Designing a minibinder against a DinB-like protein

A tryptophan sits on a helix of our target, with a glutamine, an aspartate and a proline a little further along the chain. The target is a DinB-like domain-containing protein from the Terrabacteria group, and we approach it with a 78-residue minibinder. Every structure here is computed, and every effect comes from comparing predicted interfaces, with nothing measured.

The target sequence is: MKAKLLGLIELGRQKEAEVFVPRVDDSAPAAPGRWTAKDTVAHLFAWRQVAAGELDSVRTGSPAPGVADDDDIQNAEFYARTHDEPARSILESAARSWDALAAAVNACSEEQLQAPRPKHPELKVWQVVPENAIDHMADHLGYWYAERGDAVSEEKAAMWRYDVETAAFTEDRRRGVEEYVLSRFYAGKGRLEEASNRLERALALRPDLREWAKQDPELGPVRSQPGVAKLIG

The starting binder is: MKLTREELDRLLRRKLTHKFFGTSPAPESGKPPTPESIAEVVNLSKDFKRERYEVTDEELAAAAGRFAAELKSNAEAA

Predicted complex (target, then binder):
């Protein structure tokens, strides 16, 4: 488990270095009120520090990091704290936060990585690593490219997450989730045949996702497809 | 900055859809949303939203109710 998590951290770090780090001095957002690359790097490192702190909490028995009960409130606090910081300071904090996440993983035993996640005891604490290093990165890559009208790179970001996650985790529970996430991506793009194919794969691996798929507003565009109506009722 | 009803509905729909269906690995931890859990999520930031968007508690509750009705309608149509 530990070596796998460290590999995911390195892949996330490389993707940030490829896309956002070169642009932190180019402070023009895609539109008024949107985030710059610097704002994105700052947001990502703030949540990465929280993830590292959750691992350290499990290892030491110390309290998990305090975060607001609502993400909008917490994100606004992080933005207020970092937005006026110079790019050099943001890059240094980002680099330290990657090192802190890797150090937190290294300091845990294999047994500690399997412990209940703080505040989410239905999850295992090791899951904060793929969630933050890969999935959260992919979300912001997607937003970044969508805001700039780059549909090709936006899809590549969604596929990067899929490829990394399914290469690292081969069990049906993980693969089914990644198929479901791709289904939602394609449904949101009006690519209904691709969305339907991915949803069928997801439900074959994770039949329990059917109840979710019935309600999911993002899947609305695909529900009228003949094959999907048969899959979810 | 005051939101119209439609702007509020788009904002909350995006937030609530992401909260309940967009988190990863979301289905591993998730319970299906209920009218009560949707209202709870909206209430966690009601003071923040009132200040930022000039919306009332009644407007927020109505928007939460409309989202819950959308999910129920989706499930019944399936």
């Amino acid at each position: 488990m530990k070596a796998k998590l460290l590999g995911l951290i390195e892949l996330g770090r490389q993707k940030e270095a490829e896309v956002f780090v070169p642009r932190v001095d180019d402070s023009a957002p895609a539109a008024p009120g949107r985030w710059t690359a610097k704002d994105t790097v700052a947001h990502l490192f703030a949540w990465r520090q929280v993830a590292a702190g959750e691992l350290d909490s499990v290892r030491t028995g110390s309290p998990a990091p305090g975060v607001a009960d609502d993400d909008d409130i917490q994100n606004a606090e992080f933005y207020a704290r970092t937005h006026d910081e110079p790019a050099r300071s943001i890059l240094e904090s980002a680099a330290r936060s990657w090192d802190a996440l890797a150090a937190a993983v290294n300091a845990c035993s294999e047994e500690q990585l399997q412990a209940p996640r703080p505040k989410h005891p239905e999850l295992k604490v090791w899951q904060v690593v793929p969630e933050n290093a890969i999935d959260h990165m992919a979300d912001h890559l997607g937003y970044w490219y969508a805001e700039r009208g780059d549909a090709v790179s936006e899809e590549k970001a969604a596929m990067w997450r899929y490829d990394v996650e399914t290469a690292a985790f081969t069990e049906d529970r993980r693969r089914g989730v990644e198929e479901y996430v791709l289904s939602r991506f394609y449904a949101g793009k009006g690519r209904l045949e691709e969305a339907s194919n991915r949803l069928e794969r997801a439900l074959a691996l994770r039949p329990d996702l059917r109840e979710w798929a019935k309600q999911d507003p993002e899947l609305g565009p695909v529900r009228s497809q003949p094959g999907v109506a048969k899959l979810i009722g | 900055m005051k939101l119209t009803r439609e702007e509020l509905d788009r904002l909350l729909r995006r937030k609530l859809t992401h909260k309940f269906f967009g988190t990863s690995p979301a289905p591993e931890s998730g319970k299906p949303p209920t009218p009560e859990s949707i209202a709870e999520v909206v209430n966690l930031s009601k003071d923040f939203k009132r200040e930022r968007y000039e919306v009332t508690d009644e407007e927020l509750a109505a928007a939460a109710g409309r989202f819950a009705a959308e999910l129920k309608s989706n499930a019944e149509a399936a």

That tryptophan is the target's Trp212. At the outset, the binder's Phe21 lies against it and against Gln215, Asp216 and Pro217, while binder residues Thr17, Phe67 and Leu71 also touch that proline. Elsewhere, the binder's Lys15 and Lys49 face an acidic stretch around target Asp72, and its Glu28 pairs with target Arg173 and Arg206. Each variant is compared with the parent, meaning the best design so far.

1. We begin in binder helix 4, with tryptophan in place of Leu71. Computed binding goes down sharply. The leucine rests on the target's Gln215 and Pro217, whereas the variant yields no reliable bound structure. Perhaps the indole is too bulky, but we have no new contacts to inspect.

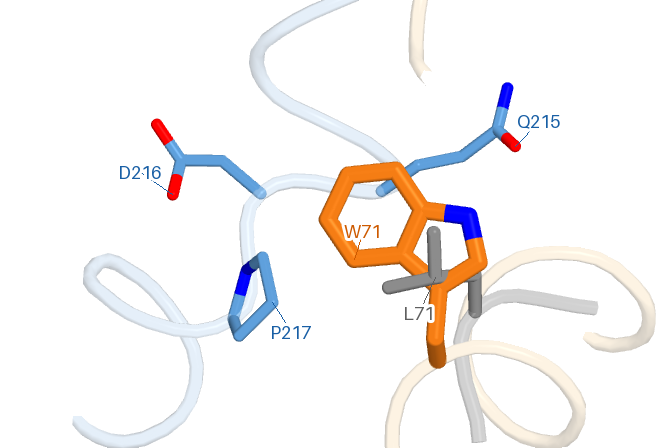
Tryptophan in place of Leu71 near Gln215, Asp216 and Pro217, with the old side chain gray, the new one orange and target residues blue. These views use one predicted model apiece and draw its polar contacts as dashes; the text goes by what most predictions agree on, which may be fewer bonds.

2. Next comes alanine in place of Gly22, in helix 1. Computed binding holds steady. Both residues only graze the target's Arg184, so the methyl group seems to have little to do. Contacts appear further along, including one from binder Ala26 to target Trp212, without a net benefit, and we keep the parent.

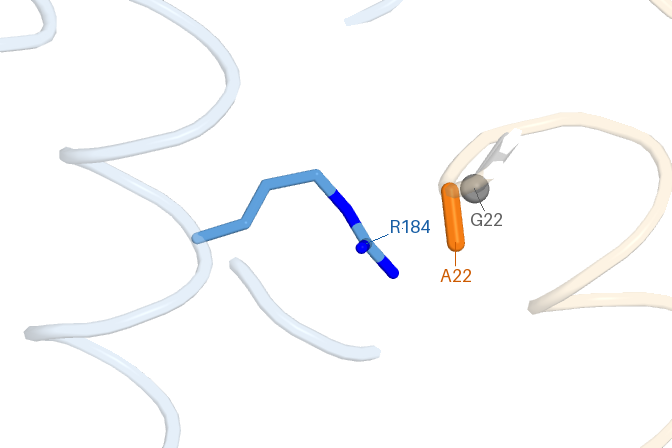
Alanine in place of Gly22, beside target Arg184.

3. This variant has phenylalanine in place of Leu71 and glycine in place of Ala77, both in helix 4. It is predicted to bind worse. The ring still meets the target's Gln215 and Pro217, but binder Thr17 loses that proline. Position 77 has no lasting target contact either way. The ring may crowd its neighbors, or glycine may loosen the helix; we cannot separate the two.

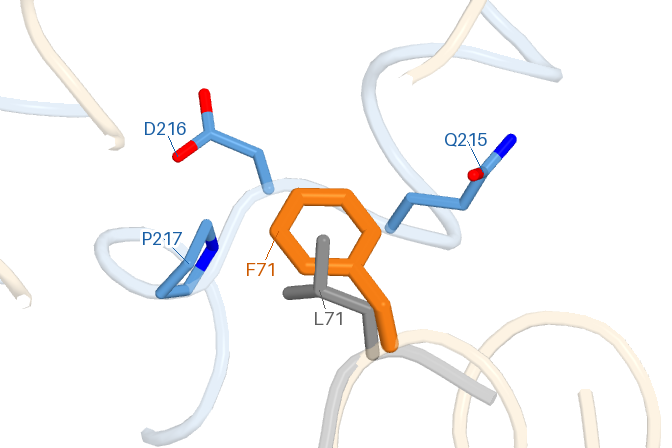
Phenylalanine in place of Leu71, with target Gln215, Asp216 and Pro217.

4. Now take methionine in place of Phe20, in helix 1, with leucine in place of Phe67, in helix 4. The pair is strongly disfavored by the calculation. In the parent, Phe20 brushes target Trp212 and Phe67 leans on target Pro217; the variant cannot be placed with confidence. These rings may support the binder's own fold, though either replacement could be responsible.

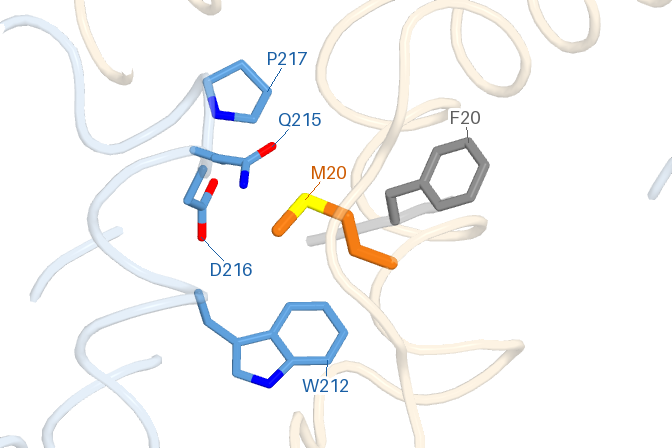
Methionine in place of Phe20, near target Trp212, Gln215, Asp216 and Pro217.

5. Here we have glutamate in place of Pro25, in helix 2, and leucine in place of Pro32, in the following loop. Together they are expected to enhance affinity. Both prolines only skim the target. Glu25 now lies against target Leu123, although uncomfortably near the like charge of Glu131, and Leu32 settles onto target Glu211 and Trp212. The backbone of binder Pro27 also gains a hydrogen bond to target Arg206. Longer side chains plausibly close gaps, but the credit belongs to the pair. This variant becomes the parent.

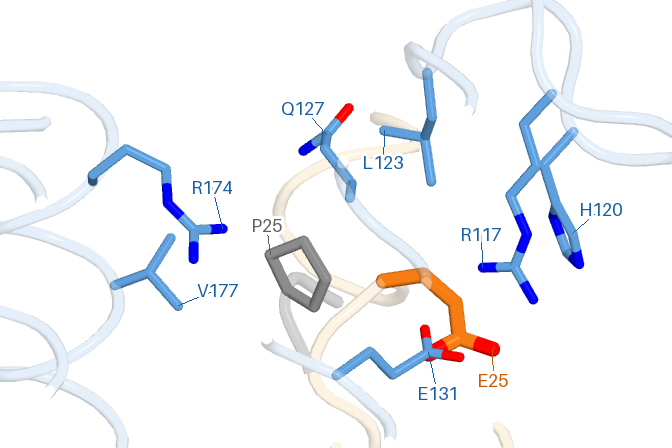
Glutamate in place of Pro25, among target residues including Arg117, Leu123 and Glu131.

6. With tyrosine in place of Leu71, the binder is predicted to bind much worse. Tyrosine keeps the contacts with target Gln215 and Pro217, yet binder Thr17 again leaves the proline. Further away, binder Pro27 trades target Val177 for Tyr180, and Glu28 loses its backbone hydrogen bond to target Arg173. This suggests that a broad, rigid ring shifts how the whole binder sits.

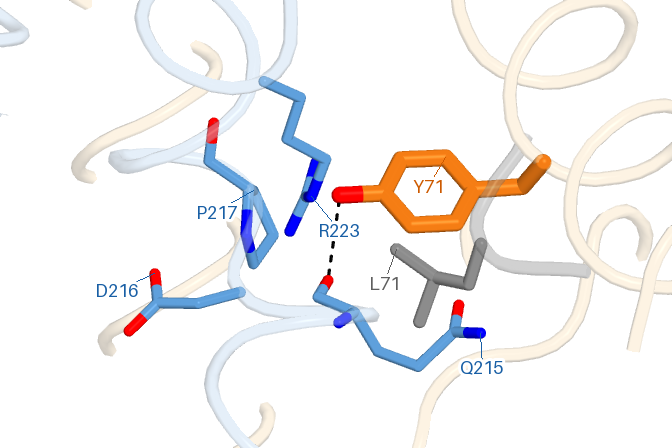
Tyrosine in place of Leu71, with target Gln215, Pro217 and Arg223.

7. Consider isoleucine in place of Leu32, along with glycine in place of the terminal Ala78. Computed binding falls steeply. Isoleucine retains the target's Glu211 and Trp212 and adds Gln215, while the glycine gives up target Lys214 and scarcely reaches Ile232 and Gly233. Branching near the backbone could strain the loop, and the lost methyl could matter, but the contacts do not account for so large a drop.

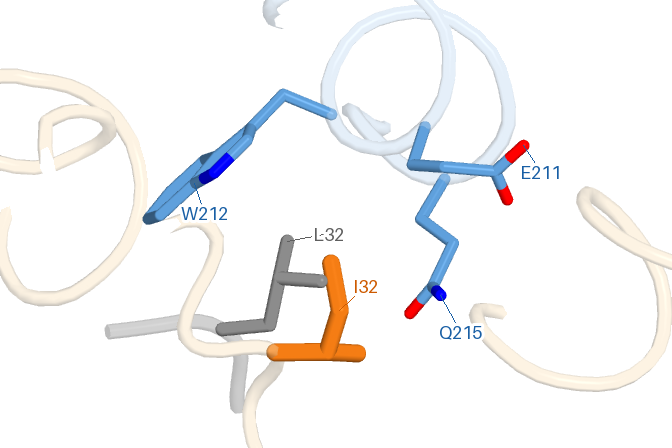
Isoleucine in place of Leu32, beside target Glu211, Trp212 and Gln215.

8. In helix 3, we try tyrosine in place of Lys49. The calculation favors it. Lysine forms a salt bridge with target Asp72; tyrosine hardly touches that aspartate, but the neighboring binder Phe48 now packs against it. An exposed salt bridge can be worth little, since water competes for both charges, so closer packing may outweigh it. Tyr49 is carried forward into the new parent.

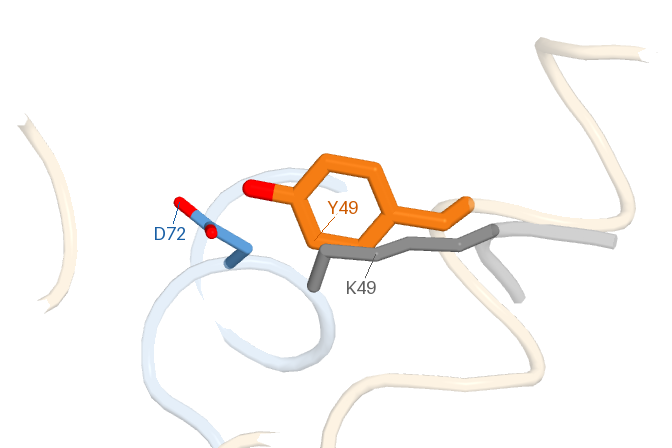
Tyrosine in place of Lys49, near target Asp72.

9. The next variant combines tyrosine in place of Phe21 with lysine in place of Glu25. This is expected to reduce affinity. Tyr21 stays on the target's Trp212, Asp216 and Pro217, with hydrogen bonds to Gln215 and, through its backbone, Arg184. Lys25 lies against target Leu123 and Glu131, but exchanges one like-charged neighbor for another, Arg117. Binder Thr17 and Ser24 also lose contacts with target Pro217 and Arg161, respectively. Either the hydroxyl or the reversed charge might be the cause.

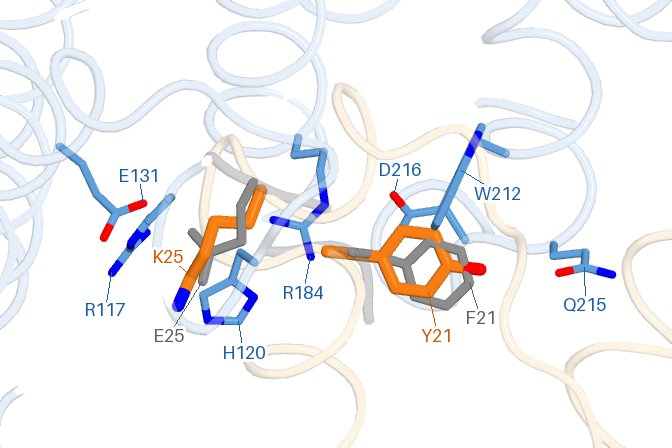
Tyrosine in place of Phe21 and lysine in place of Glu25, with target residues including Arg117, Glu131, Trp212 and Gln215.

10. What about histidine in place of Phe21, on its own? Computed binding goes down a long way. The smaller, more polar ring holds on to target Trp212 and Asp216 but lets go of Gln215 and Pro217. Binder Arg13 gains a hydrogen bond to that proline's backbone, while Ser24 loses its bond to target Arg161. The patch appears to need a full hydrophobic ring spanning tryptophan and proline.

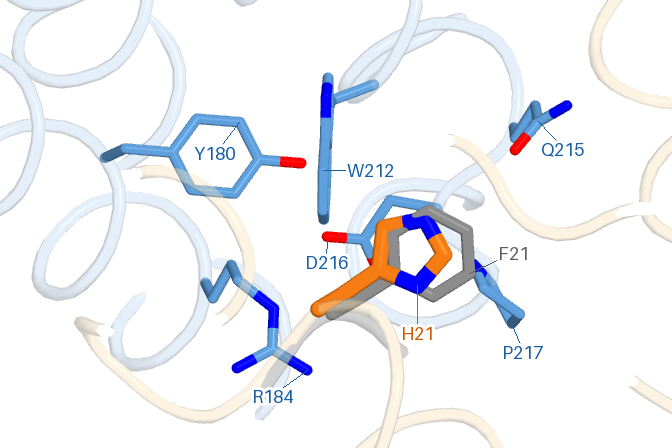
Histidine in place of Phe21, with target Trp212, Gln215, Asp216 and Pro217.

11. Back in the loop, threonine in place of Pro33 is predicted to bind worse. Proline only grazes target Gln215, whereas threonine donates or accepts a hydrogen bond there. Binder Arg13, Phe21 and Thr23 gain hydrogen bonds too, while Ser24 loses those to target Asp135 and Arg161. These exchanges do not clearly explain the outcome; proline's stiffness may be what holds the loop in a useful shape.

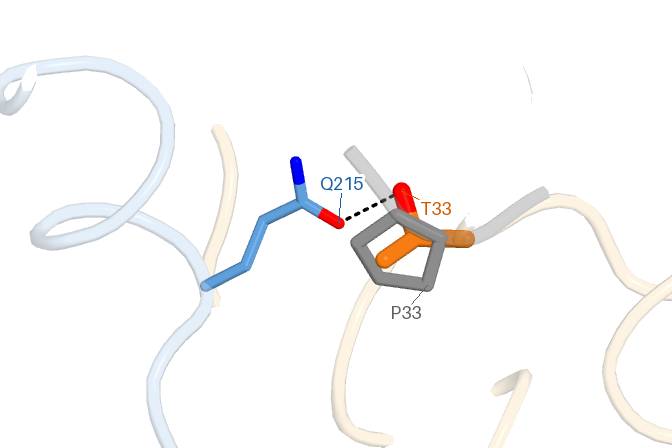
Threonine in place of Pro33, beside target Gln215.

12. We turn to arginine in place of Ser24, in helix 2, with tryptophan in place of Leu44, in helix 3. The calculation is indifferent to the pair. Arginine trades serine's hydrogen bonds to target Asp135 and Arg161 for a salt bridge with Asp139 and packing along Glu131, Asp135 and His136. Tryptophan extends leucine's contact with target Asp69 to Asp70. The effects may be small or may cancel, and the parent stands.

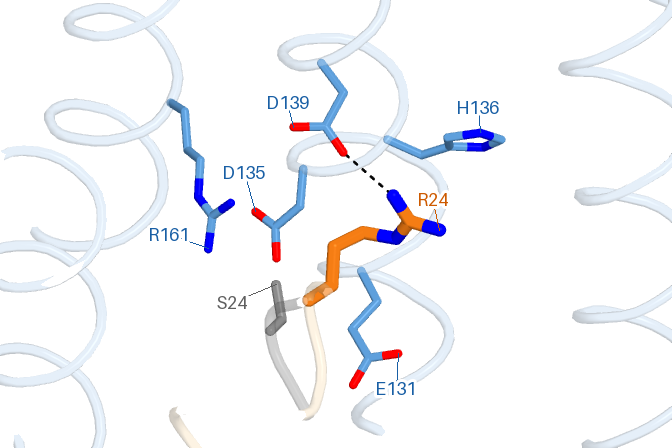
Arginine in place of Ser24, with target Glu131, Asp135, His136, Asp139 and Arg161.

13. Alanine in place of Ser24 leaves computed binding essentially unchanged. The hydrogen bonds to target Asp135 and Arg161 vanish, and the methyl group rests on Glu131. We can infer that those bonds are dispensable, so their loss is a weak explanation for the earlier declines. Serine stays.

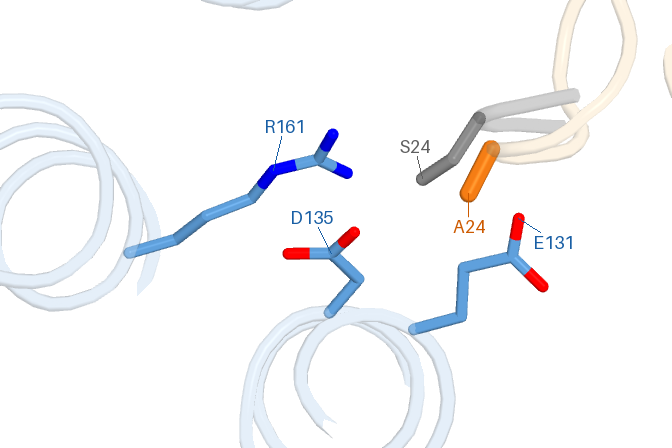
Alanine in place of Ser24, near target Glu131, Asp135 and Arg161.

14. Now comes alanine in place of Leu71, which is expected to reduce affinity greatly. Alanine loses target Pro217 and only just reaches Gln215. Binder Ala75 moves onto that glutamine, but Asn74 loses both its packing and its hydrogen bond there, and Ser45 leaves target Asp70. Taken with the aromatic variants, this suggests a space fitted to leucine, which alanine underfills and rings fit poorly.

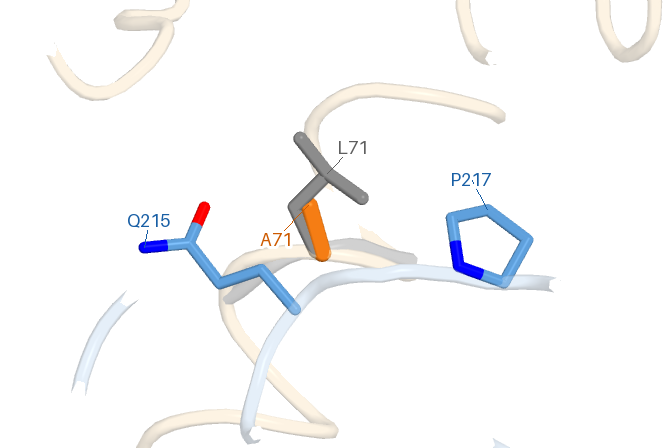
Alanine in place of Leu71, facing target Gln215 and Pro217.

15. With alanine in place of Ser45, in helix 3, the design is predicted to bind about equally well. Either small residue sits against target Asp70, and binder Tyr49 picks up a hydrogen bond to target Asp72. The serine hydroxyl seems unnecessary, but with no gain we retain the parent.

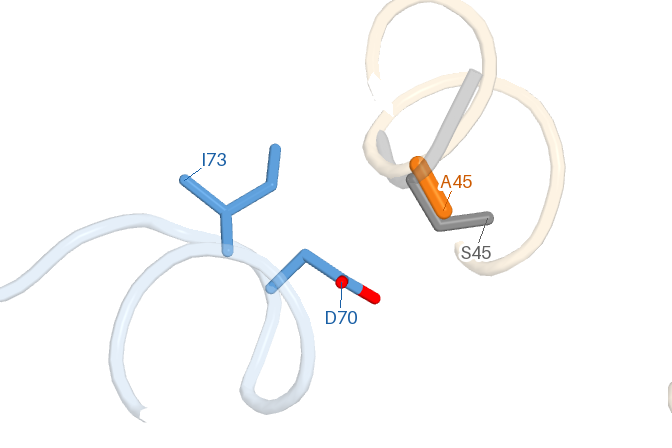
Alanine in place of Ser45, beside target Asp70 and Ile73.

16. In helix 1, leucine in place of Lys15 is heavily disfavored by the calculation. Lysine bridges the target's Asp70 and Asp72, whereas leucine barely reaches Asp72. A new hydrogen bond from binder Ser45 to Asp70 does not compensate. Unlike the former Lys49, this lysine engages both carboxylates, which probably makes its charge much harder to spare.

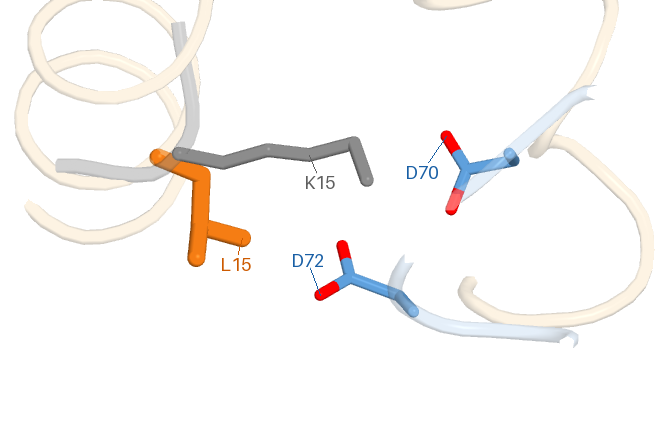
Leucine in place of Lys15, near target Asp70 and Asp72.

17. With leucine in place of Pro27, in helix 2, computed binding goes up. Proline packs only against target Val177. Leucine keeps that contact and the backbone hydrogen bond to Arg206, and reaches on to Tyr180, Leu209 and Trp212. It appears to fill a hydrophobic hollow that proline leaves largely open. We adopt this variant as the parent.

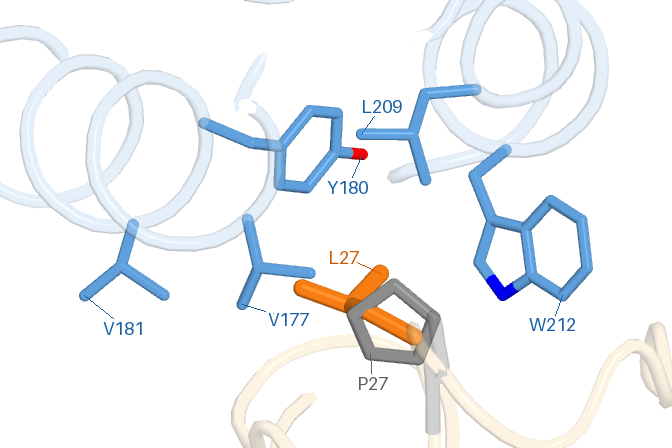
Leucine in place of Pro27, among target Val177, Tyr180, Val181, Leu209 and Trp212.

18. Next door, glutamine in place of Glu28 makes no appreciable difference to computed binding. The salt bridges to target Arg173 and Arg174 go, as does the hydrogen bond to Gln127, but so does the like charge beside Glu131. Glutamine keeps the backbone bond to Arg173 and packs on Arg174 and Val177, while binder Phe21 gains a backbone bond to target Arg184. Losses and gains may balance, and Glu28 remains.

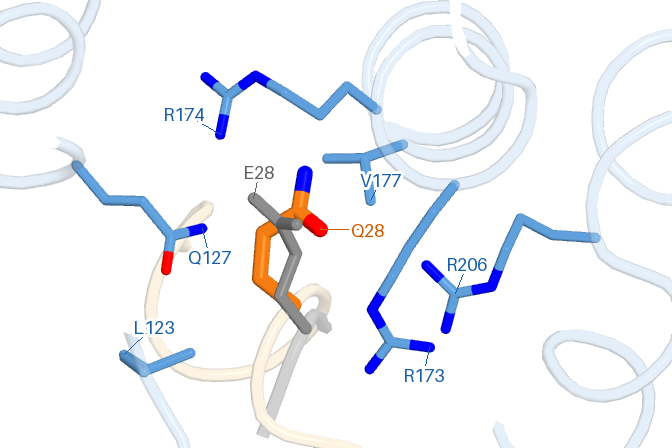
Glutamine in place of Glu28, with target Gln127, Arg173, Arg174 and Val177.

The best design is therefore variant 17, carrying Glu25, Leu27, Leu32 and Tyr49. It is predicted to bind far better than the start, with a confidently modelled interface in which Glu25 also forms a salt bridge with target Arg117.

Its sequence is: MKLTREELDRLLRRKLTHKFFGTSEALESGKLPTPESIAEVVNLSKDFYRERYEVTDEELAAAAGRFAAELKSNAEAA

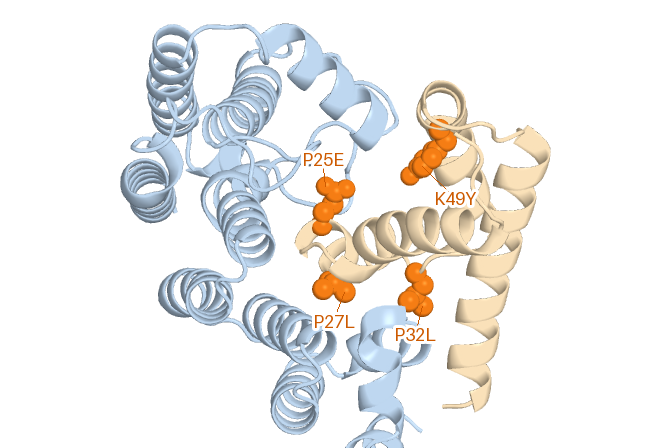
The final complex, with the target pale blue, the binder pale orange and side chains that differ from the start as orange spheres.

So what does this target want? The predictions favor well-fitted hydrophobic side chains around its Trp212 and Pro217: phenylalanine at binder position 21, leucine at 71, and leucine at 27 reaching toward target Val177, Tyr180 and Leu209. They favor lysine at 15 for the target's Asp70 and Asp72, tyrosine over lysine at 49, and proline over threonine at 33. Glu25 and Leu32 are supported as a pair, and Phe20 and Phe67 are best kept, although neither was varied alone.

Binder positions 22, 24, 28 and 45 tolerate the replacements tried. The calculations advise against an aromatic ring or alanine at 71, histidine at 21, and a hydrophobic residue such as leucine at 15. They also caution against judging a variant by its new hydrogen bonds or salt bridges, which here often bring no predicted gain.